The target is a class D sortase.

Target sequence: MQKQLRAVYTDRLASGQSWISQIEETERPEKEEGPAQTDPVVLPGDDEEPDQVFDINRLRPMGILKIPKIKIEAVMVEGVTPNDLRYAVGHFTGTGLPGRVGNLAIAGHRNFITGDFFGHLDKVEPGDELIVEFDGQTYIYIVSEIFVVKPEDTWVLDPASYPQITLVTCTPPRISSHRLIVRGTLRDTP

Starting minibinder sequence: MSKEEYRKKNKKKYKKKLKKYLKEQGISKKDAKKLLKKFKKEPDLPSYKDAIRYIRLMMIILQ

Structure prediction before any mutation:
């Protein structure tokens, strides 16, 4: 799966197309208005709909995240739904982008059969490198702090006034009552 | 309409909007029910923006 997702990303680069230009052309989440003539959400049997099946065609690869300390190299996709996170790490939609001022927030599974890319995120330490490949550029963030929050602590996704990265996974293992946060700051280019 | 009736109507609209968002994201009804469990008993709901952010932080536990 990672090979297929990397191919989508690398083929975009080879064509000269950027993620940013693609976003400006792509329709963003819409505000739906107007009543539906039929409203199936109130139909009998709604609770009997089958579970969602994984759909690779809904994935939008945007870059690659590397964490040398824990030997991770994972495709980043846009979004953090179960479909997005099944085989990849996911960008919290509407948070910052690589290399720019803002909070680049990325989610990943800790204990997941098909993708536990953040399974060893607890081994990361201040000073470690977080490497992001995006739009043909490489951005290196340096880990500055590591802490634990509850899912209710939505402030971890707040904008930042500097180029920041935030990695999010579940903790403790198998209990997943909390979120482990690894934050980094974009390294100054000499 | 009483203030209490108005609040209940608005809370129902708010939850319907969240359910619609989750459906658009391809989330199963089973998982949507799990994600929305927090909001069923809350007397005061967070802003829609904060509800979405909380839901996204919770999505990591979904299988």
């Amino acid at each position: 799966m990672q090979k297929q997702l990397r191919a989508v990303y690398t083929d975009r680069l080879a064509s000269g197309q950027s993620w940013i230009s693609q976003i400006e052309e792509t329709e963003r989440p819409e505000k739906e208005e107007g009543p539906a003539q039929t409203d199936p959400v109130v139909l009998p049997g709604d609770d009997e709909e089958p579970d969602q099946v994984f759909d690779i065609n809904r994935l939008r690869p945007m870059g690659i995240l590397k964490i040398p300390k824990i030997k991770i190299e994972a495709v980043m996709v846009e979004g953090v739904t179960p479909n997005d996170l099944r085989y990849a790490v996911g960008h919290f939609t509407g948070t910052g982008l690589p290399g720019r001022v803002g909070n680049l927030a990325i989610a990943g599974h800790r204990n997941f059969i098909t993708g536990d890319f953040f399974g060893h995120l607890d081994k990361v330490e201040p000073g470690d490198e977080l490497i992001v490949e995006f739009d043909g550029q490489t951005y290196i963030y340096i880990v500055s702090e590591i802490f634990v929050v509850k899912p209710e602590d939505t402030w971890v996704l707040d904008p930042a006034s500097y180029p920041q990265i935030t990695l999010v996974t579940c903790t403790p293992p198998r209990i997943s009552s909390h979120r482990l946060i690894v934050r980094g700051t974009l390294r100054d280019t000499p | 309409m009483s203030k209490e009736e108005y609040r209940k109507k608005n809370k129902k609209k708010y939850k319907k909007k969240l359910k619609k968002y989750l459906k658009e994201q391809g989330i199963s009804k089973k998982d949507a029910k799990k994600l929305l469990k927090k909001f069923k008993k809350e007397p005061d709901l967070p802003s829609y923006k904060d509800a979405i952010r909380y839901i996204r932080l919770m999505m990591i536990i979904l299988q």

Every structure and outcome here comes from computational prediction, and none has been measured in an experiment.

## Design 1

Binder R53, in helix 3, lies against target T154 and L157, hydrogen bonds to the T154 backbone and forms a salt bridge with D158. What does R53->H do?

The design is predicted to bind far more weakly, so the starting sequence remains the parent, the best design so far. No reliable complex emerges, but histidine, shorter and mostly uncharged, probably cannot keep the salt bridge.

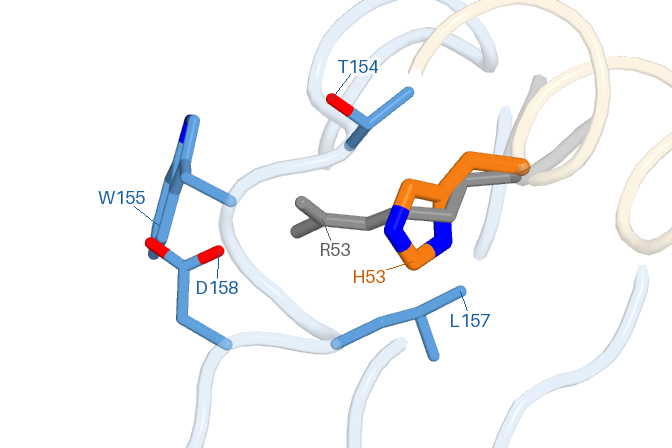
R53->H overlaid on the parent's pose near target T154, L157 and D158, with the old side chain gray, the new one orange and target residues blue. Throughout, dashed lines are the polar contacts of just the one model drawn; some don't hold up in repeat predictions, and the text doesn't count them.

## Design 2

Binder M59, also in helix 3, rests on target V80 and T81. How does M59->N fare?

It comes out far behind in the prediction and is discarded. The binder's placement becomes uncertain; a short, polar amide likely suits this largely nonpolar contact poorly.

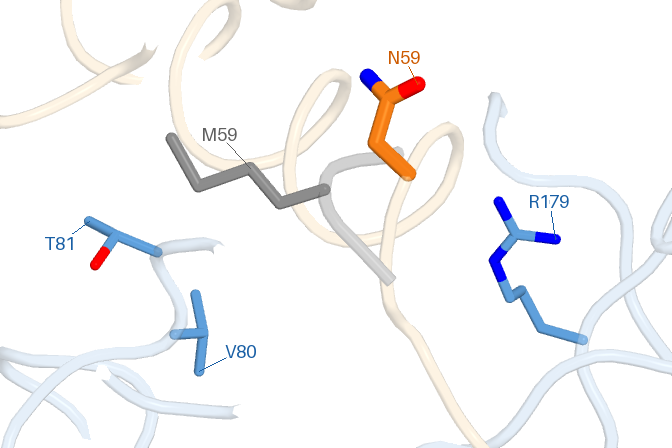
M59->N overlaid on the parent's pose near target V80 and T81.

## Design 3

What if M59->L puts leucine at that same contact with target V80 and T81?

This is also expected to be a much weaker binder, and methionine stays. With no dependable pose here either, hydrophobicity alone seems insufficient: the site may need methionine's flexible, unbranched chain.

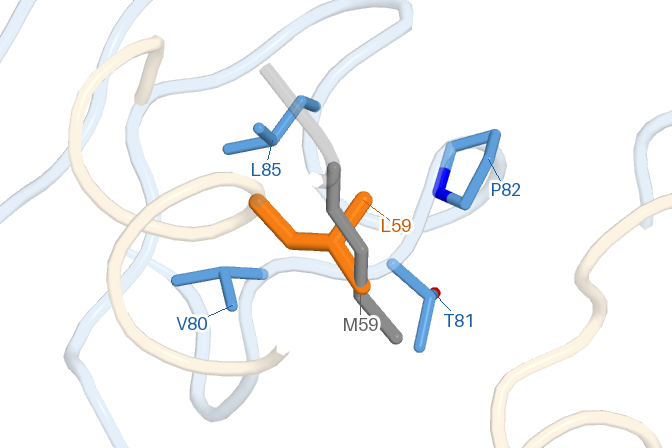
M59->L overlaid on the parent's pose near target V80, T81 and P82.

## Design 4

Binder loop residues I27 and L62 both touch target P82, and I27 also meets T81. What follows from I27->L with L62->R?

Predicted binding is far weaker, and both are dropped. The binder cannot be placed reliably. Altered branching at 27 or a charge beside the proline could be responsible, but the pair does not separate them.

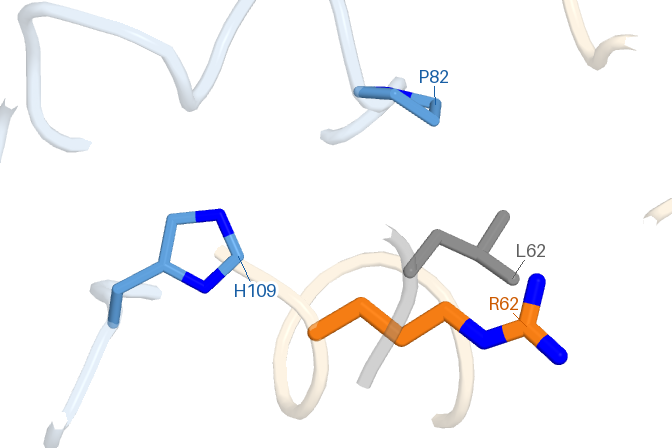
L62->R overlaid on the parent's pose near target P82 and H109.

## Design 5

In helix 3, binder R56 contacts target V80 and F92 and hydrogen bonds to the T93 backbone. What is the effect of R56->M?

The design is predicted to bind much more tightly and becomes the parent. Methionine gives up the hydrogen bond but still covers V80 and F92. This hydrophobic patch probably prefers a neutral side chain to a partly buried charge.

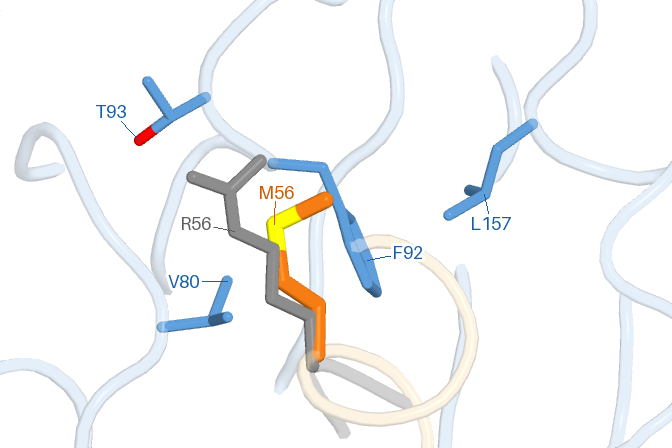
R56->M beside target V80, F92 and T93.

## Design 6

Binder K40, in helix 2, has no lasting target contact, while D50, in helix 3, grazes target T154. Where do K40->R and D50->N leave the design?

It comes out about level with the parent, which is kept. N50 hydrogen bonds to T154, while a backbone hydrogen bond between binder E24 and target R58 disappears. These changes may cancel, or may both be minor.

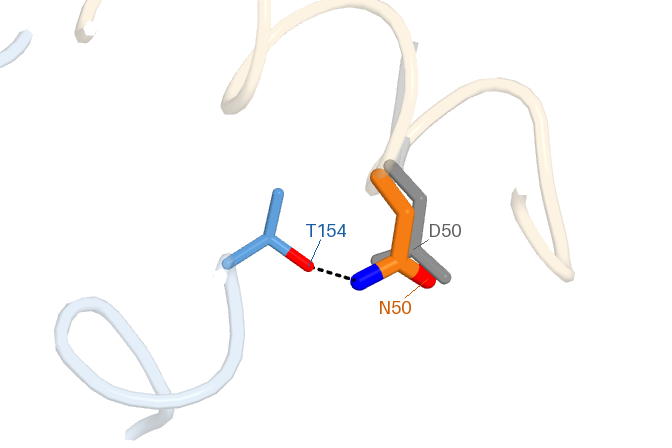
D50->N beside target T154.

## Design 7

Binder I60, in helix 3, nestles against target A107, V168 and C170, with a backbone hydrogen bond to H109. The binder's terminal Q63 brushes target P82 and F112. What happens with I60->V and Q63->P?

The pair falls behind in the prediction and is set aside. V60 keeps the hydrogen bond and C170 but loses A107 and V168, while P63 touches what glutamine did. Binder I61 gains contact with C170, and binder E24 loses its bond to target R58. Lost packing at 60 is a plausible cause, though this design alone cannot show it.

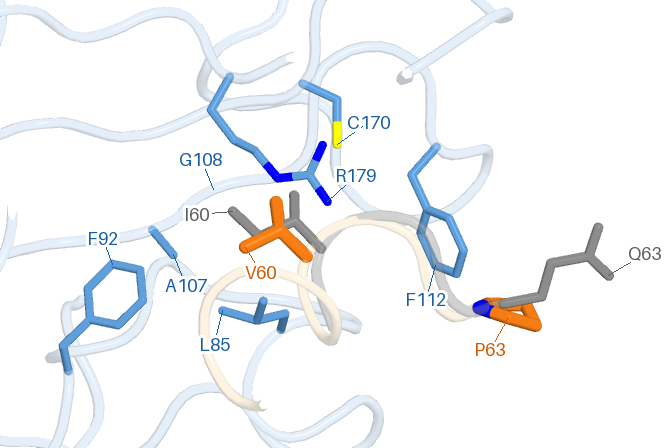
I60->V and Q63->P with target A107, F112 and C170.

## Design 8

Binder A32, in helix 2, makes no persistent target contact. Binder L57, in helix 3, sits among target F92, P151, T154, V156 and L157, with a backbone hydrogen bond to R179. How do A32->I and L57->R perform together?

A far weaker binder is expected, and neither is kept. No trustworthy pose is found. Burying arginine in leucine's largely hydrophobic pocket is the likelier cause, although A32->I may contribute.

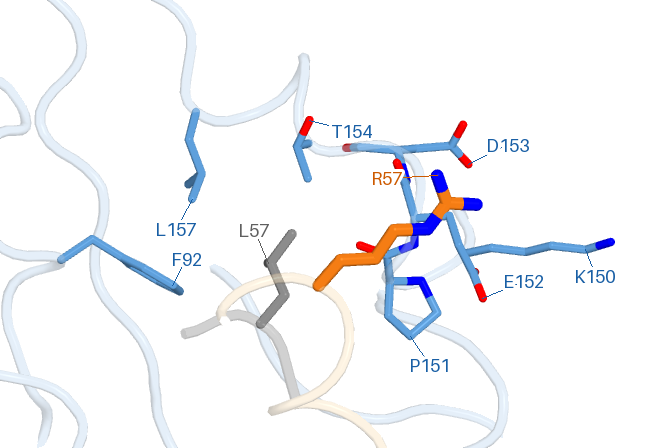
L57->R overlaid on the parent's pose near target F92, P151, T154 and L157.

## Design 9

What does I60->V do alone, where isoleucine meets target A107, V168 and C170?

It is predicted to bind more weakly, so I60 stays. Valine keeps the backbone bond to target H109 and touches T169 and C170, and binder I61 also meets C170. One carbon shorter, valine loses A107 and V168, probably leaving the pocket underfilled.

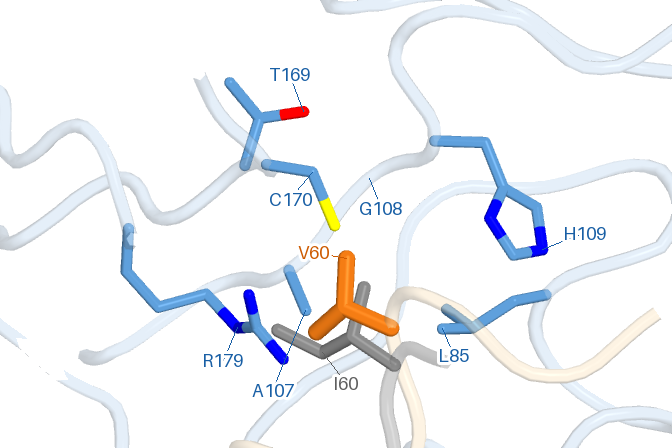
I60->V among target A107, H109, T169 and C170.

## Design 10

Binder K40 has no regular partner on the target, and Q63 only skims target P82 and F112. What comes of K40->R with Q63->E?

Predicted binding is essentially unchanged, and the parent stands. E63 settles against F112, R40 remains free, and binder E24 loses its bond to target R58. Both substituted positions seem tolerant.

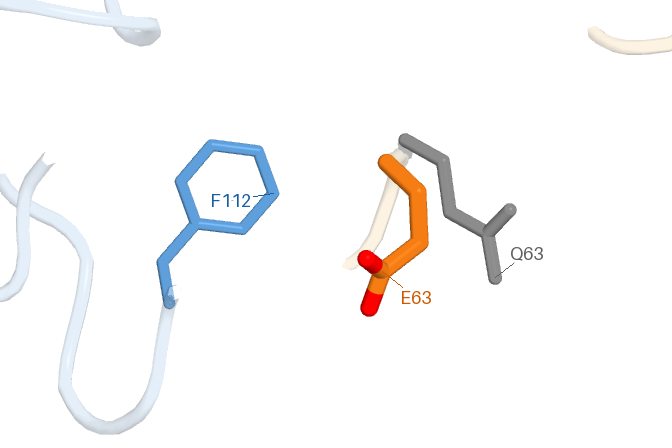
Q63->E beside target F112.

## Design 11

In the parent, binder R53 contacts target T154 and L157, hydrogen bonds to the L157 backbone and pairs with D158. Its helix neighbor Y54 lies on target P151 and E152. What do R53->K and Y54->F bring?

This design is expected to be a stronger binder and becomes the parent. K53 retains the packing and salt bridge without the backbone bond, and F54 keeps both of tyrosine's contacts. Binder E24 loses its bond to target R58. The contacts do not explain the gain, and neither substitution can be credited alone.

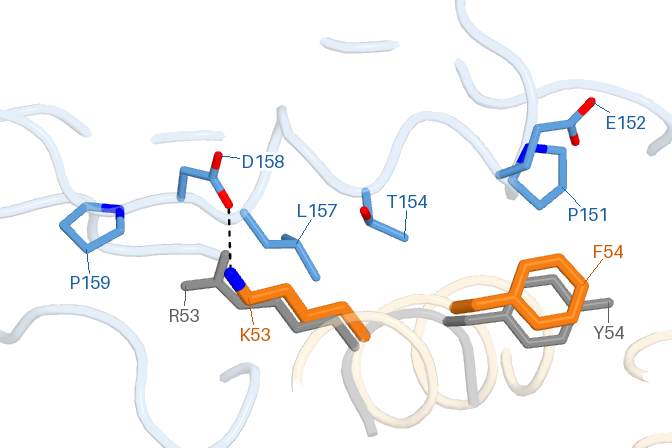
R53->K and Y54->F with target P151, E152, T154, L157 and D158.

## Design 12

Binder S47, in a loop, has no stable target contact, and I61, in helix 3, lightly touches target C170, S176 and R179. How do S47->N and I61->A compare with the parent?

The prediction is roughly a tie, and neither is adopted. N47 stays free, A61 keeps the same light contacts, and binder I60 adds target F92. A large side chain at 61 appears dispensable.

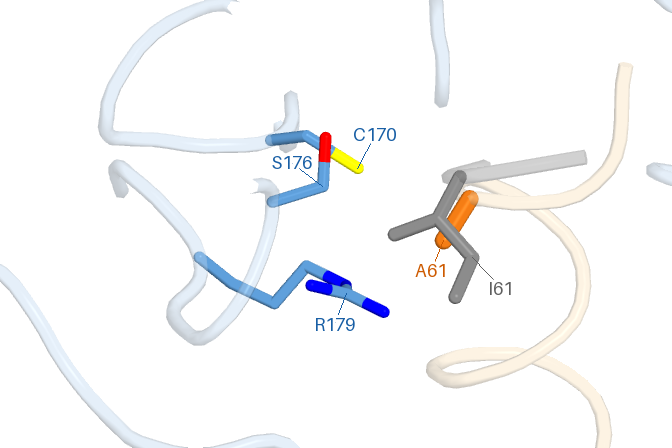
I61->A near target C170, S176 and R179.

## Design 13

Binder E24, in helix 1, now only grazes target R58, while I60 still meets target A107, V168 and C170. What results from E24->K with I60->V?

The design comes out behind in the prediction and is dropped. K24 brushes target E30, and V60 again trades A107 and V168 for T169. The valine could account for the loss, leaving lysine's effect unclear.

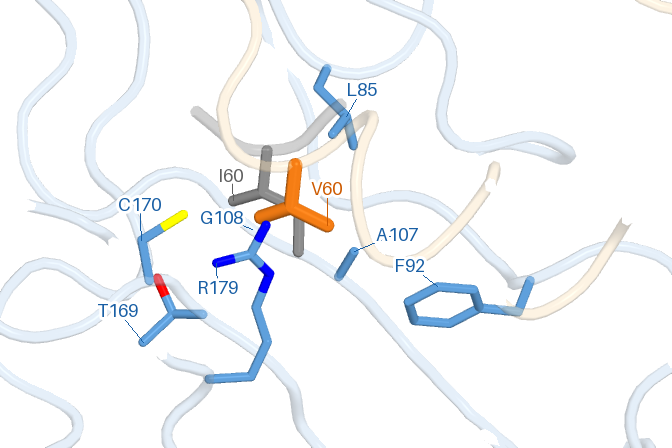
I60->V near target A107, T169 and C170.

## Design 14

With binder E24 just reaching target R58 and binder L62 resting on target P82, what do E24->D and L62->Y do?

Weaker binding is predicted, so the parent is retained. D24 loses steady contact, Y62 only skims target P82 and H109, and binder I61 leans on target R179. Tyrosine may fit the proline less well than leucine, but the substitution at 24 could also matter.

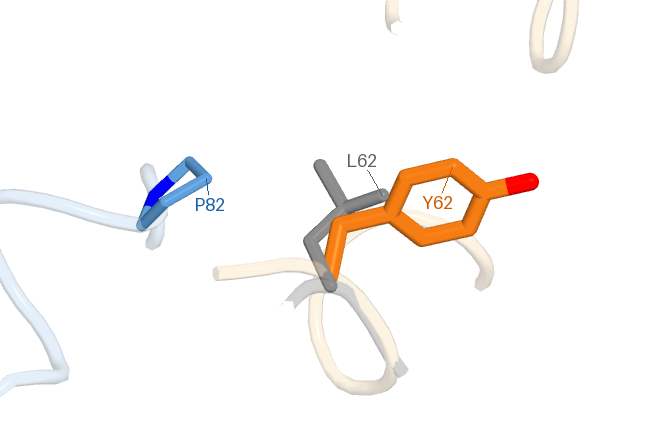
L62->Y beside target P82.

## Design 15

Now that the parent carries K53 and F54, how does I60->V alone fare in the pocket of target A107, V168 and C170?

It is again expected to be a weaker binder and is not kept. V60 touches target T169 and C170 and holds the H109 bond, while binder I61 meets target S176. These apparently cannot replace the packing on A107 and V168.

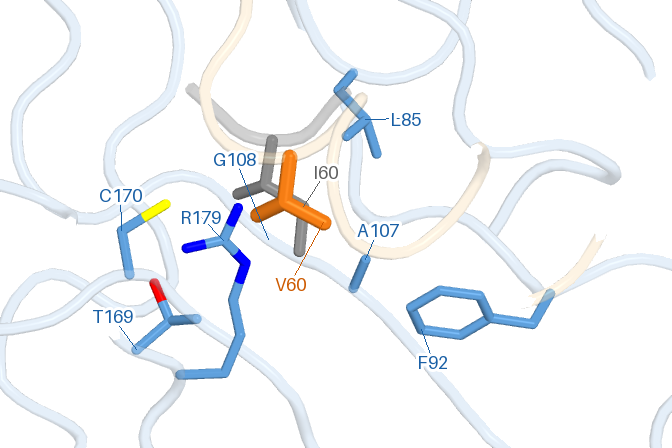
I60->V with target F92, A107, T169 and C170.

## Design 16

Binder Q25, in helix 1, makes glancing contact with target R58 and T81. What does Q25->E change?

Predicted binding stays about the same, and so Q25 remains. E25 makes a backbone hydrogen bond to R58, and binder G26 and S28 gain contacts with target Q52. Extra contacts in this region seem to add little.

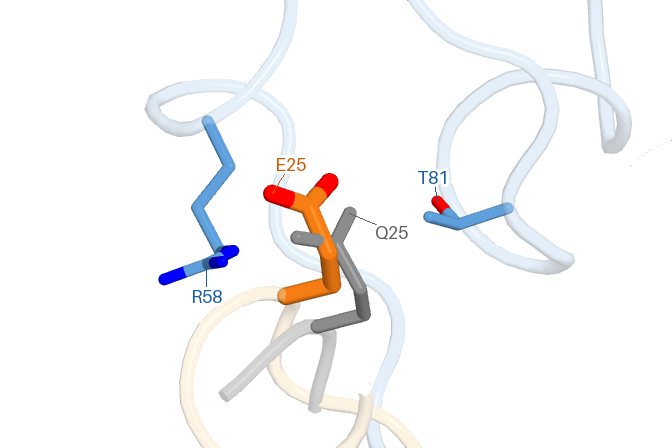
Q25->E near target R58 and T81.

## Design 17

What happens when Q25->E, beside target R58 and T81, is combined with I60->V, at target A107, V168 and C170?

The combination trails the parent in the prediction and is discarded. E25 again bonds to R58 and binder I61 touches C170, but V60 still misses A107 and V168. Since Q25->E alone is neutral, valine is the likely cause.

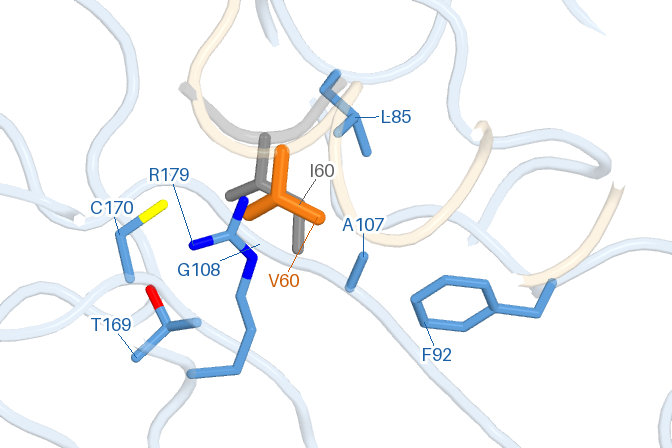
I60->V beside target L85, A107, T169 and C170.

## What the target wants

The best design overall is design 11, which carries R53->K, Y54->F and R56->M and is predicted to bind far more tightly than the start.

Final sequence: MSKEEYRKKNKKKYKKKLKKYLKEQGISKKDAKKLLKKFKKEPDLPSYKDAIKFIMLMMIILQ

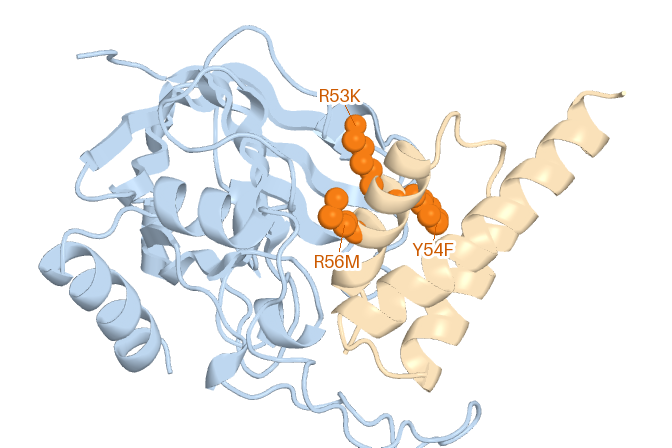
The final complex, with the target pale blue, the binder pale orange and the side chains that differ from the start as orange spheres.

The predictions favor an interface carried by the binder's helix 3 and made mostly of well-fitted hydrophobic side chains. They prefer methionine at 56 against target V80 and F92, the clearest single gain, and methionine at 59 against target V80 and T81. Isoleucine at 60 reaches target A107 and V168, and leucine at 57 appears to anchor the pocket between target F92, P151 and L157. Alongside these, the favored designs have a long, positive side chain at 53 for target D158 and an aromatic ring at 54 over target P151.

The predictions disfavor histidine at binder position 53, asparagine or leucine at 59, arginine at 56 and valine at 60. Paired substitutions also suggest avoiding a charge at 57 and keeping binder I27 and L62 against target P82. The substitutions tried at binder positions 25, 40, 47, 50 and 61, and glutamate at 63, bring no predicted gain, even where they add contacts.